# A nanobody against a Klebsiella phosphopantetheine-binding protein

A serine at the tip of a helix is the landmark of this site. The target is a phosphopantetheine-binding protein from Klebsiella pneumoniae, possibly a single domain of it, and in this family that serine normally carries the phosphopantetheine arm. The binder is a nanobody of 119 residues.

Target sequence: RALPQPDPEANRQQYVAPRNELEQTLAAIWAAVLNVQQVGLDDNFFELGGDSILSIQVVSRARQVGLHFSPRDLFQHQTVQTLAAVAT

Starting nanobody: EVQLVESGGGLVQPGGSLRLSCAASGRFNSSYIMGWFRQAPGQEREFVALISPSGRRTDYSDSAKGRFTISRDNAKNTVYLQMNSLKPEDTGVYFCAAVDERTMPELYWGQGTQVTVSS

The two are predicted to dock like this:
């Protein structure tokens, strides 16, 4: 049915798909850490249920695949799009 | 600054237990998130467990869930990792980590303690 309730997370912001490999990788890491089905470029980490503890997990998982940023970077750049711009 | 000193590592048989301790000193206070990471040879450090400043929030890697328990004693500025049902895959250097939750800069790290799980 199209009648079952929509997923509230899917309806908070319009989904914007990752545009490149870096953004795809970050979105996948966020989805795994936040335990959500998908993360778009404009979704806010903390509005999706992120917190200081989960941000450290994101930093750790990203480092394992060669992406470097600090917990401060994530607190200052709270969407996949903006964080990808400062990641190295 | 902040100094972190780990202890409690050692050699243990599969199925055994170890309790790691990490004492914090220097410009350390109760606003710090603390945790444990581990590193096997040739691999990056991986998250094992984290604990919030108050101790009310804990989080574990999938491999640690159900076997490891993180706790802290803020009066002693010490974090603990109780490791039960140890497996050879748990072998590595275990690092204590801390970060000030208020500013969230880079993590402080200890020098590590070796844990070896082998027959």
């Amino acid at each position: 049915r199209a009648l079952p309730q929509p997923d509230p997370e899917a309806n908070r912001q319009q989904y914007v798909a990752p545009r490149n490999e870096l953004e795809q990788t970050l979105a996948a890491i966020w989805a795994a850490v936040l335990n959500v089905q998908q993360v778009g470029l404009d979704d806010n980490f903390f509005e999706l249920g992120g917190d200081s503890i989960l941000s450290i997990q994101v930093v750790s998982r990203a480092r394992q695949v060669g992406l470097h940023f600090s917990p401060r970077d994530l607190f200052q750049h709270q969407t996949v799009q903006t964080l990808a711009a400062v990641a190295t | 600054e902040v100094q972190l000193v780990e202890s409690g590592g050692g050699l243990v048989q599969p199925g055994g237990s170890l309790r790691l301790s990490c004492a914090a000193s220097g410009r350390f206070n109760s606003s710090y998130i603390m945790g444990w990471f581990r590193q096997a040879p040739g691999q990056e450090r991986e998250f094992v467990a984290l604990i919030s400043p108050s101790g009310r929030r804990t989080d574990y890697s999938d491999s640690a869930k159900g076997r490891f328990t993180i706790s802290r004693d803020n009066a002693k500025n010490t974090v603990y990792l109780q490791m039960n049902s140890l497996k050879p895959e748990d072998t590595g250097v275990y690092f204590c980590a801390a970060v000030d939750e208020r500013t969230m800069p880079e993590l402080y790290w200890g020098q590590g303690t070796q844990v070896t799980v082998s027959s």

Numbering runs sequentially along each chain, without an antibody scheme. Every structure and effect here is computed by comparing modelled interfaces, and none is measured.

The serine is target S52. Target D51 precedes it, I53, I56 and Q57 follow along the helix, and P71, R72 and F75 lie on a neighbouring helix. The nanobody covers this surface with all three CDR loops and some framework. Each round makes one edit to the incumbent, the best design so far.

## CDR2 and CDR1 at the helix tip

Round 1 tries binder S52->G, and this variant is predicted to bind far less tightly than the incumbent. The CDR2 serine only grazes target I53, yet with glycine the complex has no reliable pose. So faint a contact cannot explain the result, but the serine may help shape its loop.

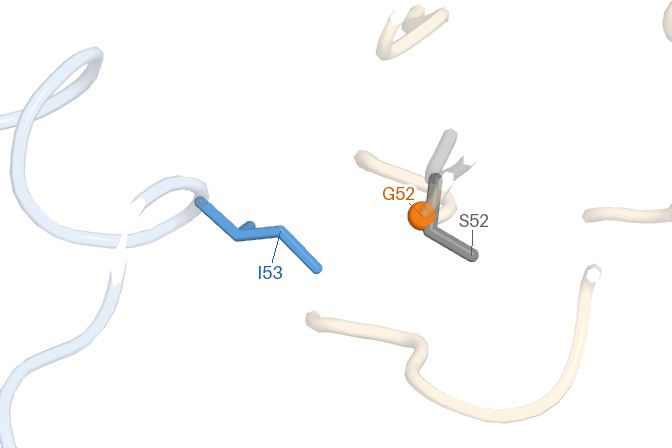
Binder S52->G beside target I53, with the old side chain gray, the new one orange and target residues blue. These views use one predicted model apiece and draw its polar contacts as dashes; the discussion ignores those that don't recur across predictions.

For predicted binding, R57->W in round 2 is very harmful. This CDR2 arginine forms a salt bridge with target D51 and rests against target I53. Tryptophan brings bulk without the positive charge, and no dependable placement emerges.

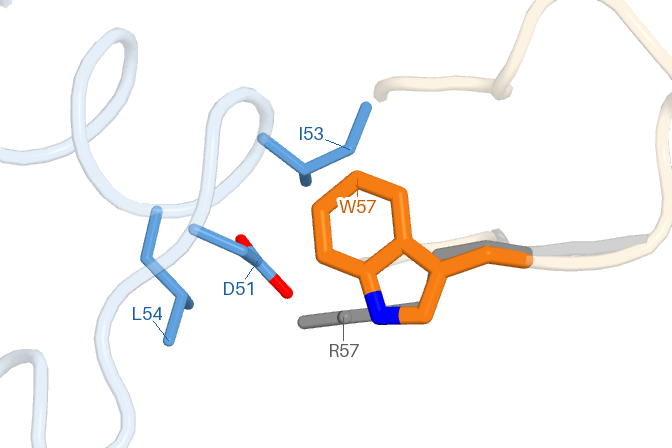
R57->W laid onto the earlier pose, with target D51, I53 and L54.

On the prediction for round 3, I33->T would make binding much weaker. Binder I33, in CDR1, sits against target S52, I53 and I56, and the threonine variant finds no convincing pose. A smaller, polar side chain probably makes a poor partner for the target's isoleucines.

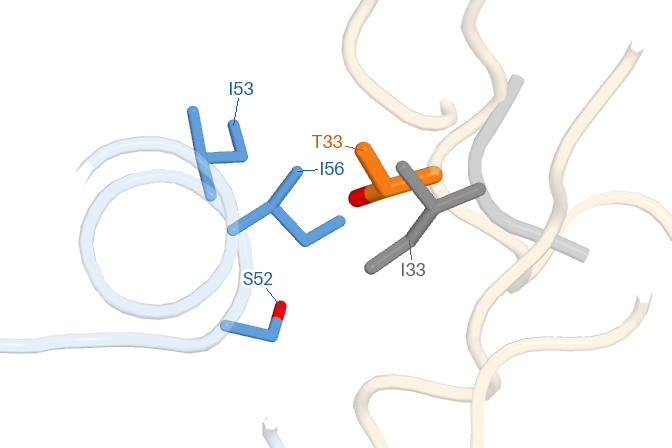
I33->T with target S52, I53 and I56.

## CDR3 between the helices

Round 4's M104->S variant is modelled to bind far less tightly than the incumbent. Binder M104 reaches from CDR3 to target S52, I56, P71 and F75, while its backbone hydrogen-bonds to the backbone of target R72. With serine the pose is uncertain, plausibly because this mostly hydrophobic hollow is left unfilled.

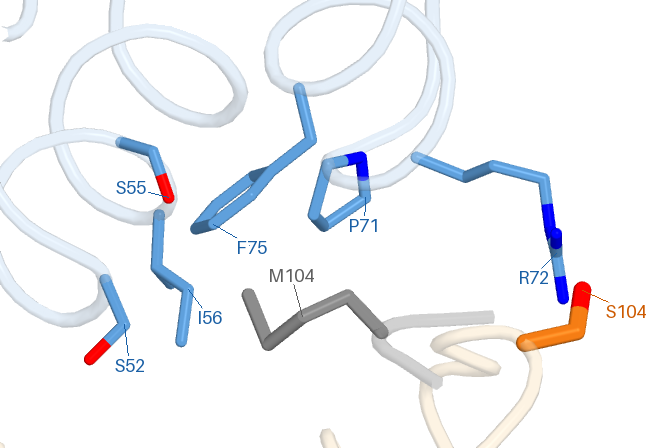
M104->S laid onto the earlier pose, among target S52, I56, P71, R72 and F75.

In round 5, M104->Y is also very damaging to computed binding. Tyrosine has ample bulk to replace methionine between the helices, but again no trustworthy pose appears. Together the substitutions suggest that the hollow suits a flexible, nonpolar chain of moderate size.

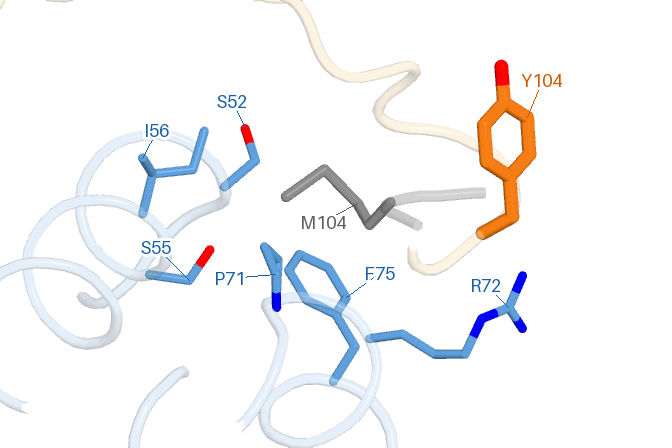
M104->Y laid onto the earlier pose, among target S52, I56, P71, R72 and F75.

Round 6 brings P105->A, which on this prediction would strengthen binding. The CDR3 proline brushes target P71, and alanine brushes both P71 and R72. Those contacts are faint, so the gain may come from freeing the backbone next to binder M104. The edit joins the incumbent.

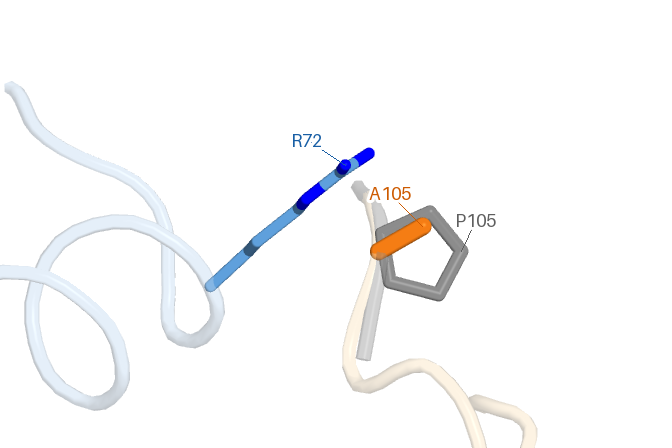
P105->A near target R72.

## CDR1 and the isoleucine patch

The N29->S variant of round 7 is expected to bind about as tightly as the incumbent. Neither side chain at this CDR1 position keeps any contact with the target, which fits a neutral swap of small polar residues. The incumbent retains asparagine.

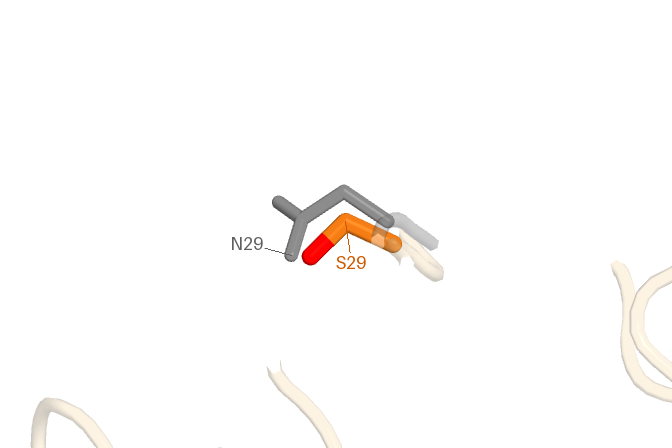
N29->S, with no target residue close enough to draw.

For modelled binding, I33->V in round 8 is harmful. Valine still meets target I56 but gives up the contacts that isoleucine makes with target S52 and I53. It is equally branched and one carbon shorter, so reach seems to matter as well as hydrophobicity.

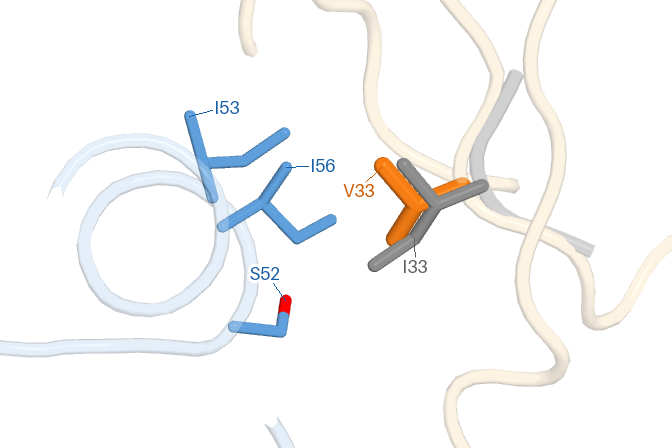
I33->V with target S52, I53 and I56.

Going by round 9's prediction, I33->Y would weaken binding greatly. Where isoleucine fits against target S52, I53 and I56, tyrosine yields no credible pose. With threonine and valine also faring worse, the space appears to suit an aliphatic side chain of just isoleucine's size.

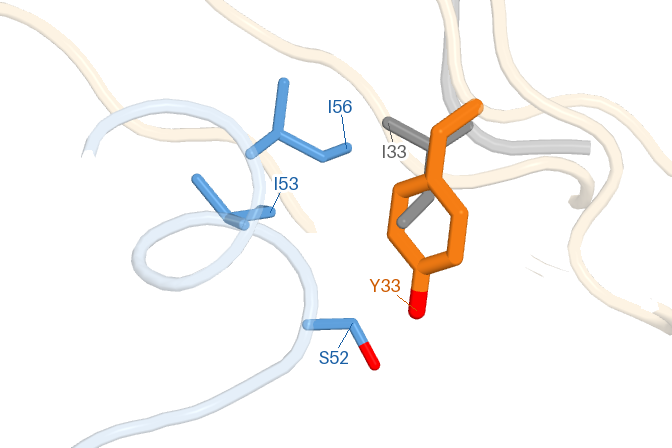
I33->Y with target S52, I53 and I56.

## The CDR2 face

Round 10 makes T58->A, and the variant is predicted to bind more tightly than the incumbent. The position lies between binder R57 and D59, but neither threonine nor alanine holds a contact with the target, so the contacts leave the gain unexplained. The incumbent now carries P105->A/T58->A.

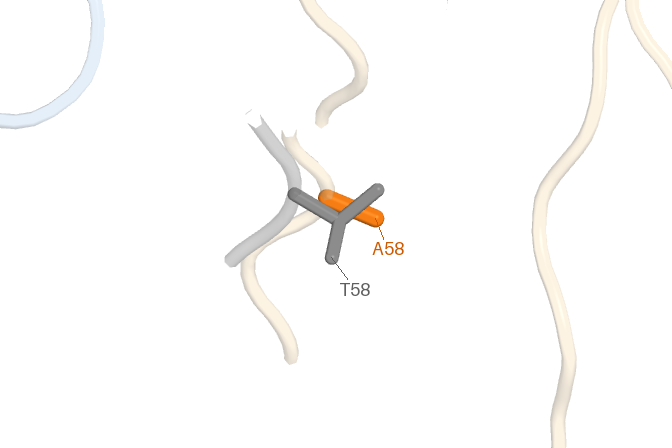
T58->A, with no target residue close enough to draw.

Binder S52->I, in round 11, is very detrimental to predicted binding. Isoleucine presses against target I53, which serine only skims. Elsewhere, binder E101 loses its packing against target S52, and binder L107 loses a contact the incumbent makes with target P71. Since glycine also fares badly, serine's small polar side chain may be what keeps the loop properly seated.

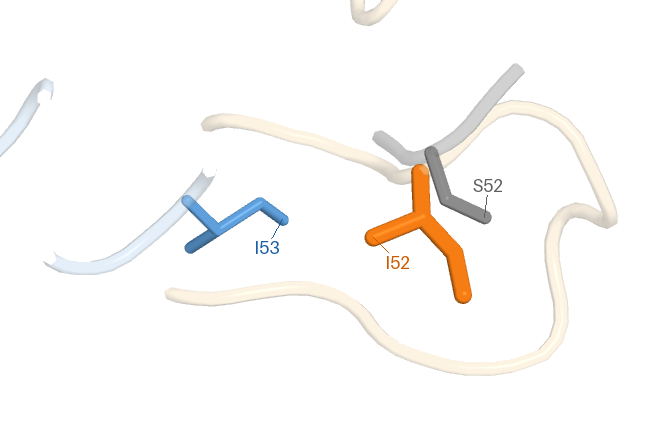
Binder S52->I beside target I53.

As computed in round 12, R57->Q would make binding much weaker. Glutamine stays against target I53 but cannot form the salt bridge to target D51. Binder D59 also slips off target I53, and binder L107 off target P71. A long polar side chain is apparently insufficient without the charge.

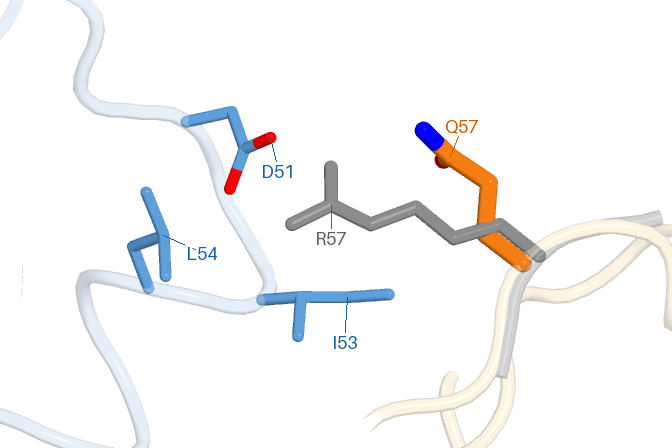
R57->Q with target D51, I53 and L54.

Round 13's L50->V variant is expected to bind far less tightly than the incumbent. Valine touches target I53 and I56 just as the CDR2 leucine does, although binder D59 loses its contact with I53. The shorter side chain may fit less snugly, but the contacts hardly account for so large a drop.

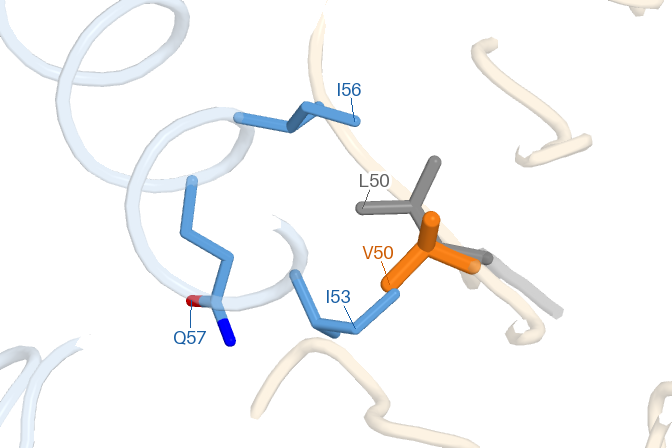
L50->V with target I53, I56 and Q57.

For computed binding, R57->S in round 14 is very harmful. The salt bridge to target D51 disappears, serine scarcely reaches target I53, and binder D59 again loses its packing there. Serine supplies neither arginine's charge nor its long stem.

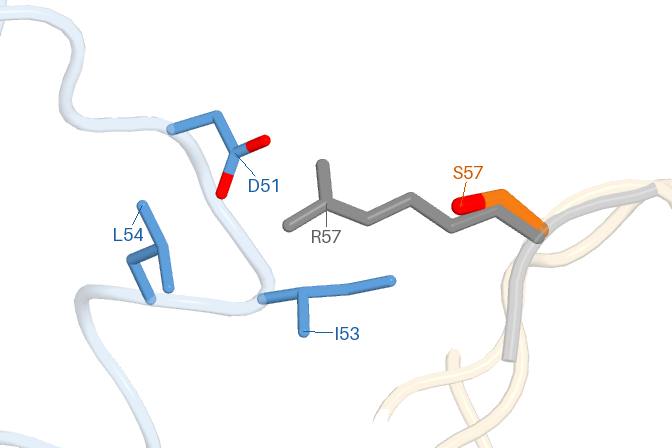
R57->S with target D51, I53 and L54.

On round 15's prediction, D59->G would leave binding about the same. The CDR2 aspartate lies against target I53 and hydrogen-bonds to target Q57, while glycine only grazes them. These contacts seem dispensable, so their weakening probably does not explain the drops at binder positions 50 and 57. The incumbent keeps aspartate.

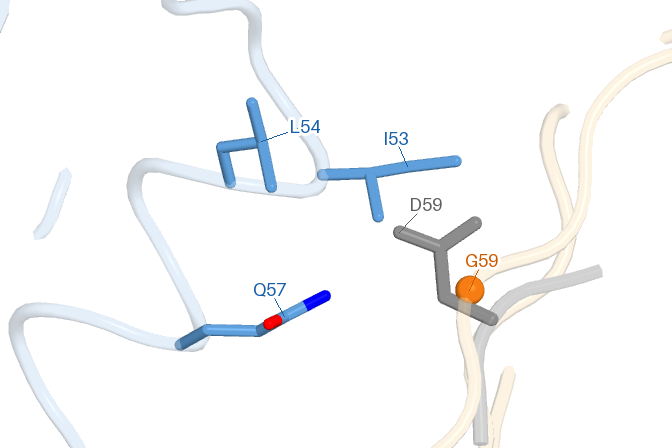
D59->G with target I53, L54 and Q57.

The I51->S variant in round 16 is modelled to bind about as tightly as the incumbent. Binder I51 has only a glancing contact with target I53, and so does serine. This CDR2 side chain probably points away from the interface, and the edit is not carried forward.

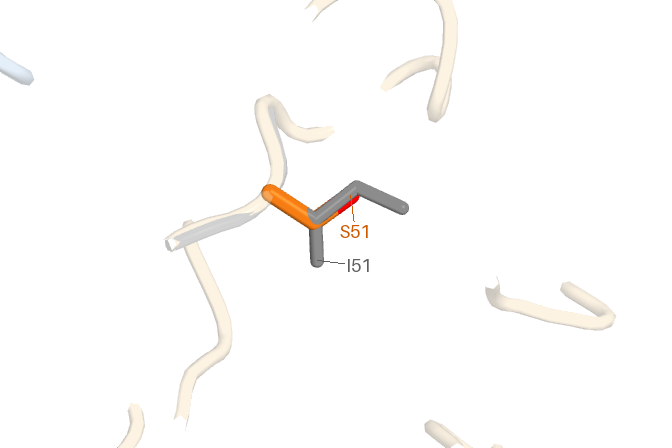
Binder I51->S, with no target residue close enough to draw.

In round 17, R57->I is very costly to predicted binding. Isoleucine preserves the contact with target I53, but the salt bridge to target D51 is gone, as is binder D59's packing against I53. Aromatic, polar and aliphatic replacements all fare badly here, and their shared lack of positive charge is the likeliest reason.

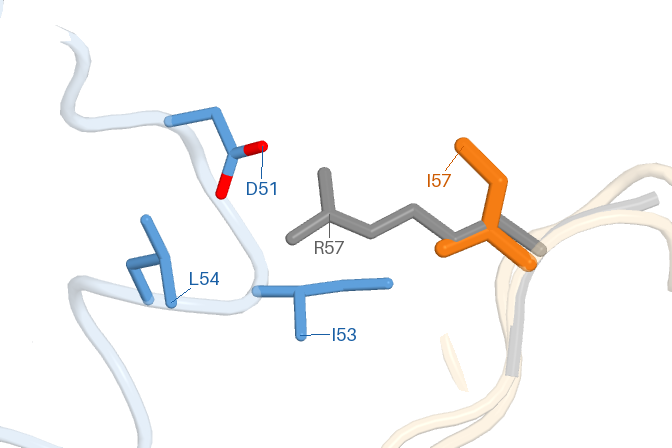
R57->I with target D51, I53 and L54.

## CDR3 around target P71

According to the prediction for round 18, L107->G would make binding much weaker. The CDR3 leucine leans on the ring of target P71, while glycine holds no contact with the target. The edit removes nonpolar surface and may also loosen the loop that carries binder M104.

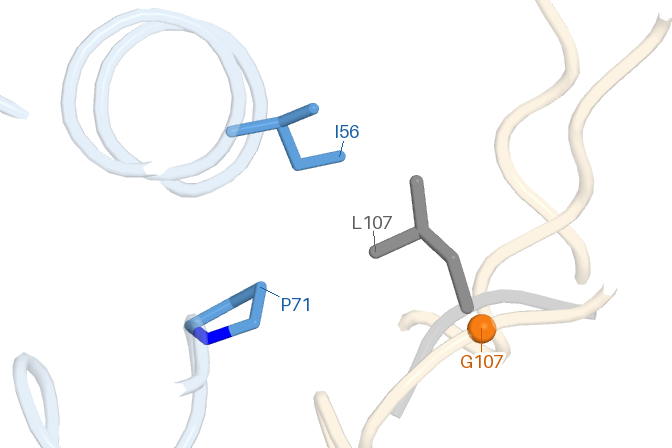
L107->G with target I56 and P71.

Round 19 tries V99->I, and this variant is predicted to bind more tightly than the incumbent. The CDR3 valine just brushes target I56, whereas the longer isoleucine settles against target P71. Binder L107 gives up its own contact with P71, suggesting that isoleucine takes over the job of covering that ring. The edit is kept.

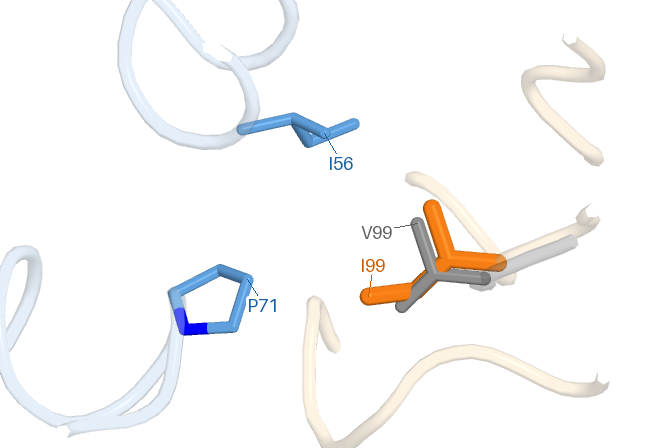
V99->I with target I56 and P71.

## The whole interface

The best design overall carries P105->A/T58->A/V99->I. Its interface is confidently modelled, and it is predicted to bind far better than the starting nanobody.

Final nanobody: EVQLVESGGGLVQPGGSLRLSCAASGRFNSSYIMGWFRQAPGQEREFVALISPSGRRADYSDSAKGRFTISRDNAKNTVYLQMNSLKPEDTGVYFCAAIDERTMAELYWGQGTQVTVSS

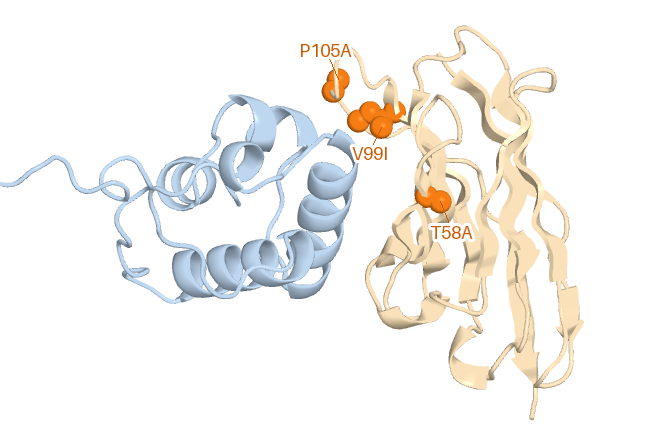
The final complex, with the target pale blue, the binder pale orange and the side chains changed from the start as orange spheres.

The predictions favor a closely fitted hydrophobic surface with a positive charge at its edge. Target I53 and I56 are best met by isoleucine at binder position 33 and leucine at 50, and target D51 by arginine at 57. The hollow lined by target S52, I56, P71 and F75 suits methionine at binder 104. Target P71 favors aliphatic cover from isoleucine at binder 99, with leucine retained at 107. Away from the main contacts, the binder does best with serine at 52 and alanine at 58 and 105, while 29, 51 and 59 tolerate the small residues tried.

In the final model, binder E101 also hydrogen-bonds to target S52, binder F47 meets target Q57 and S60, and binder E44 touches target Q64, though no edit tests their importance.

The predictions argue against removing the charge opposite target D51, shrinking the side chains at binder 33, 50, 104 or 107, putting tyrosine at 33 or 104, and replacing binder S52 with glycine or a bulky hydrophobic residue.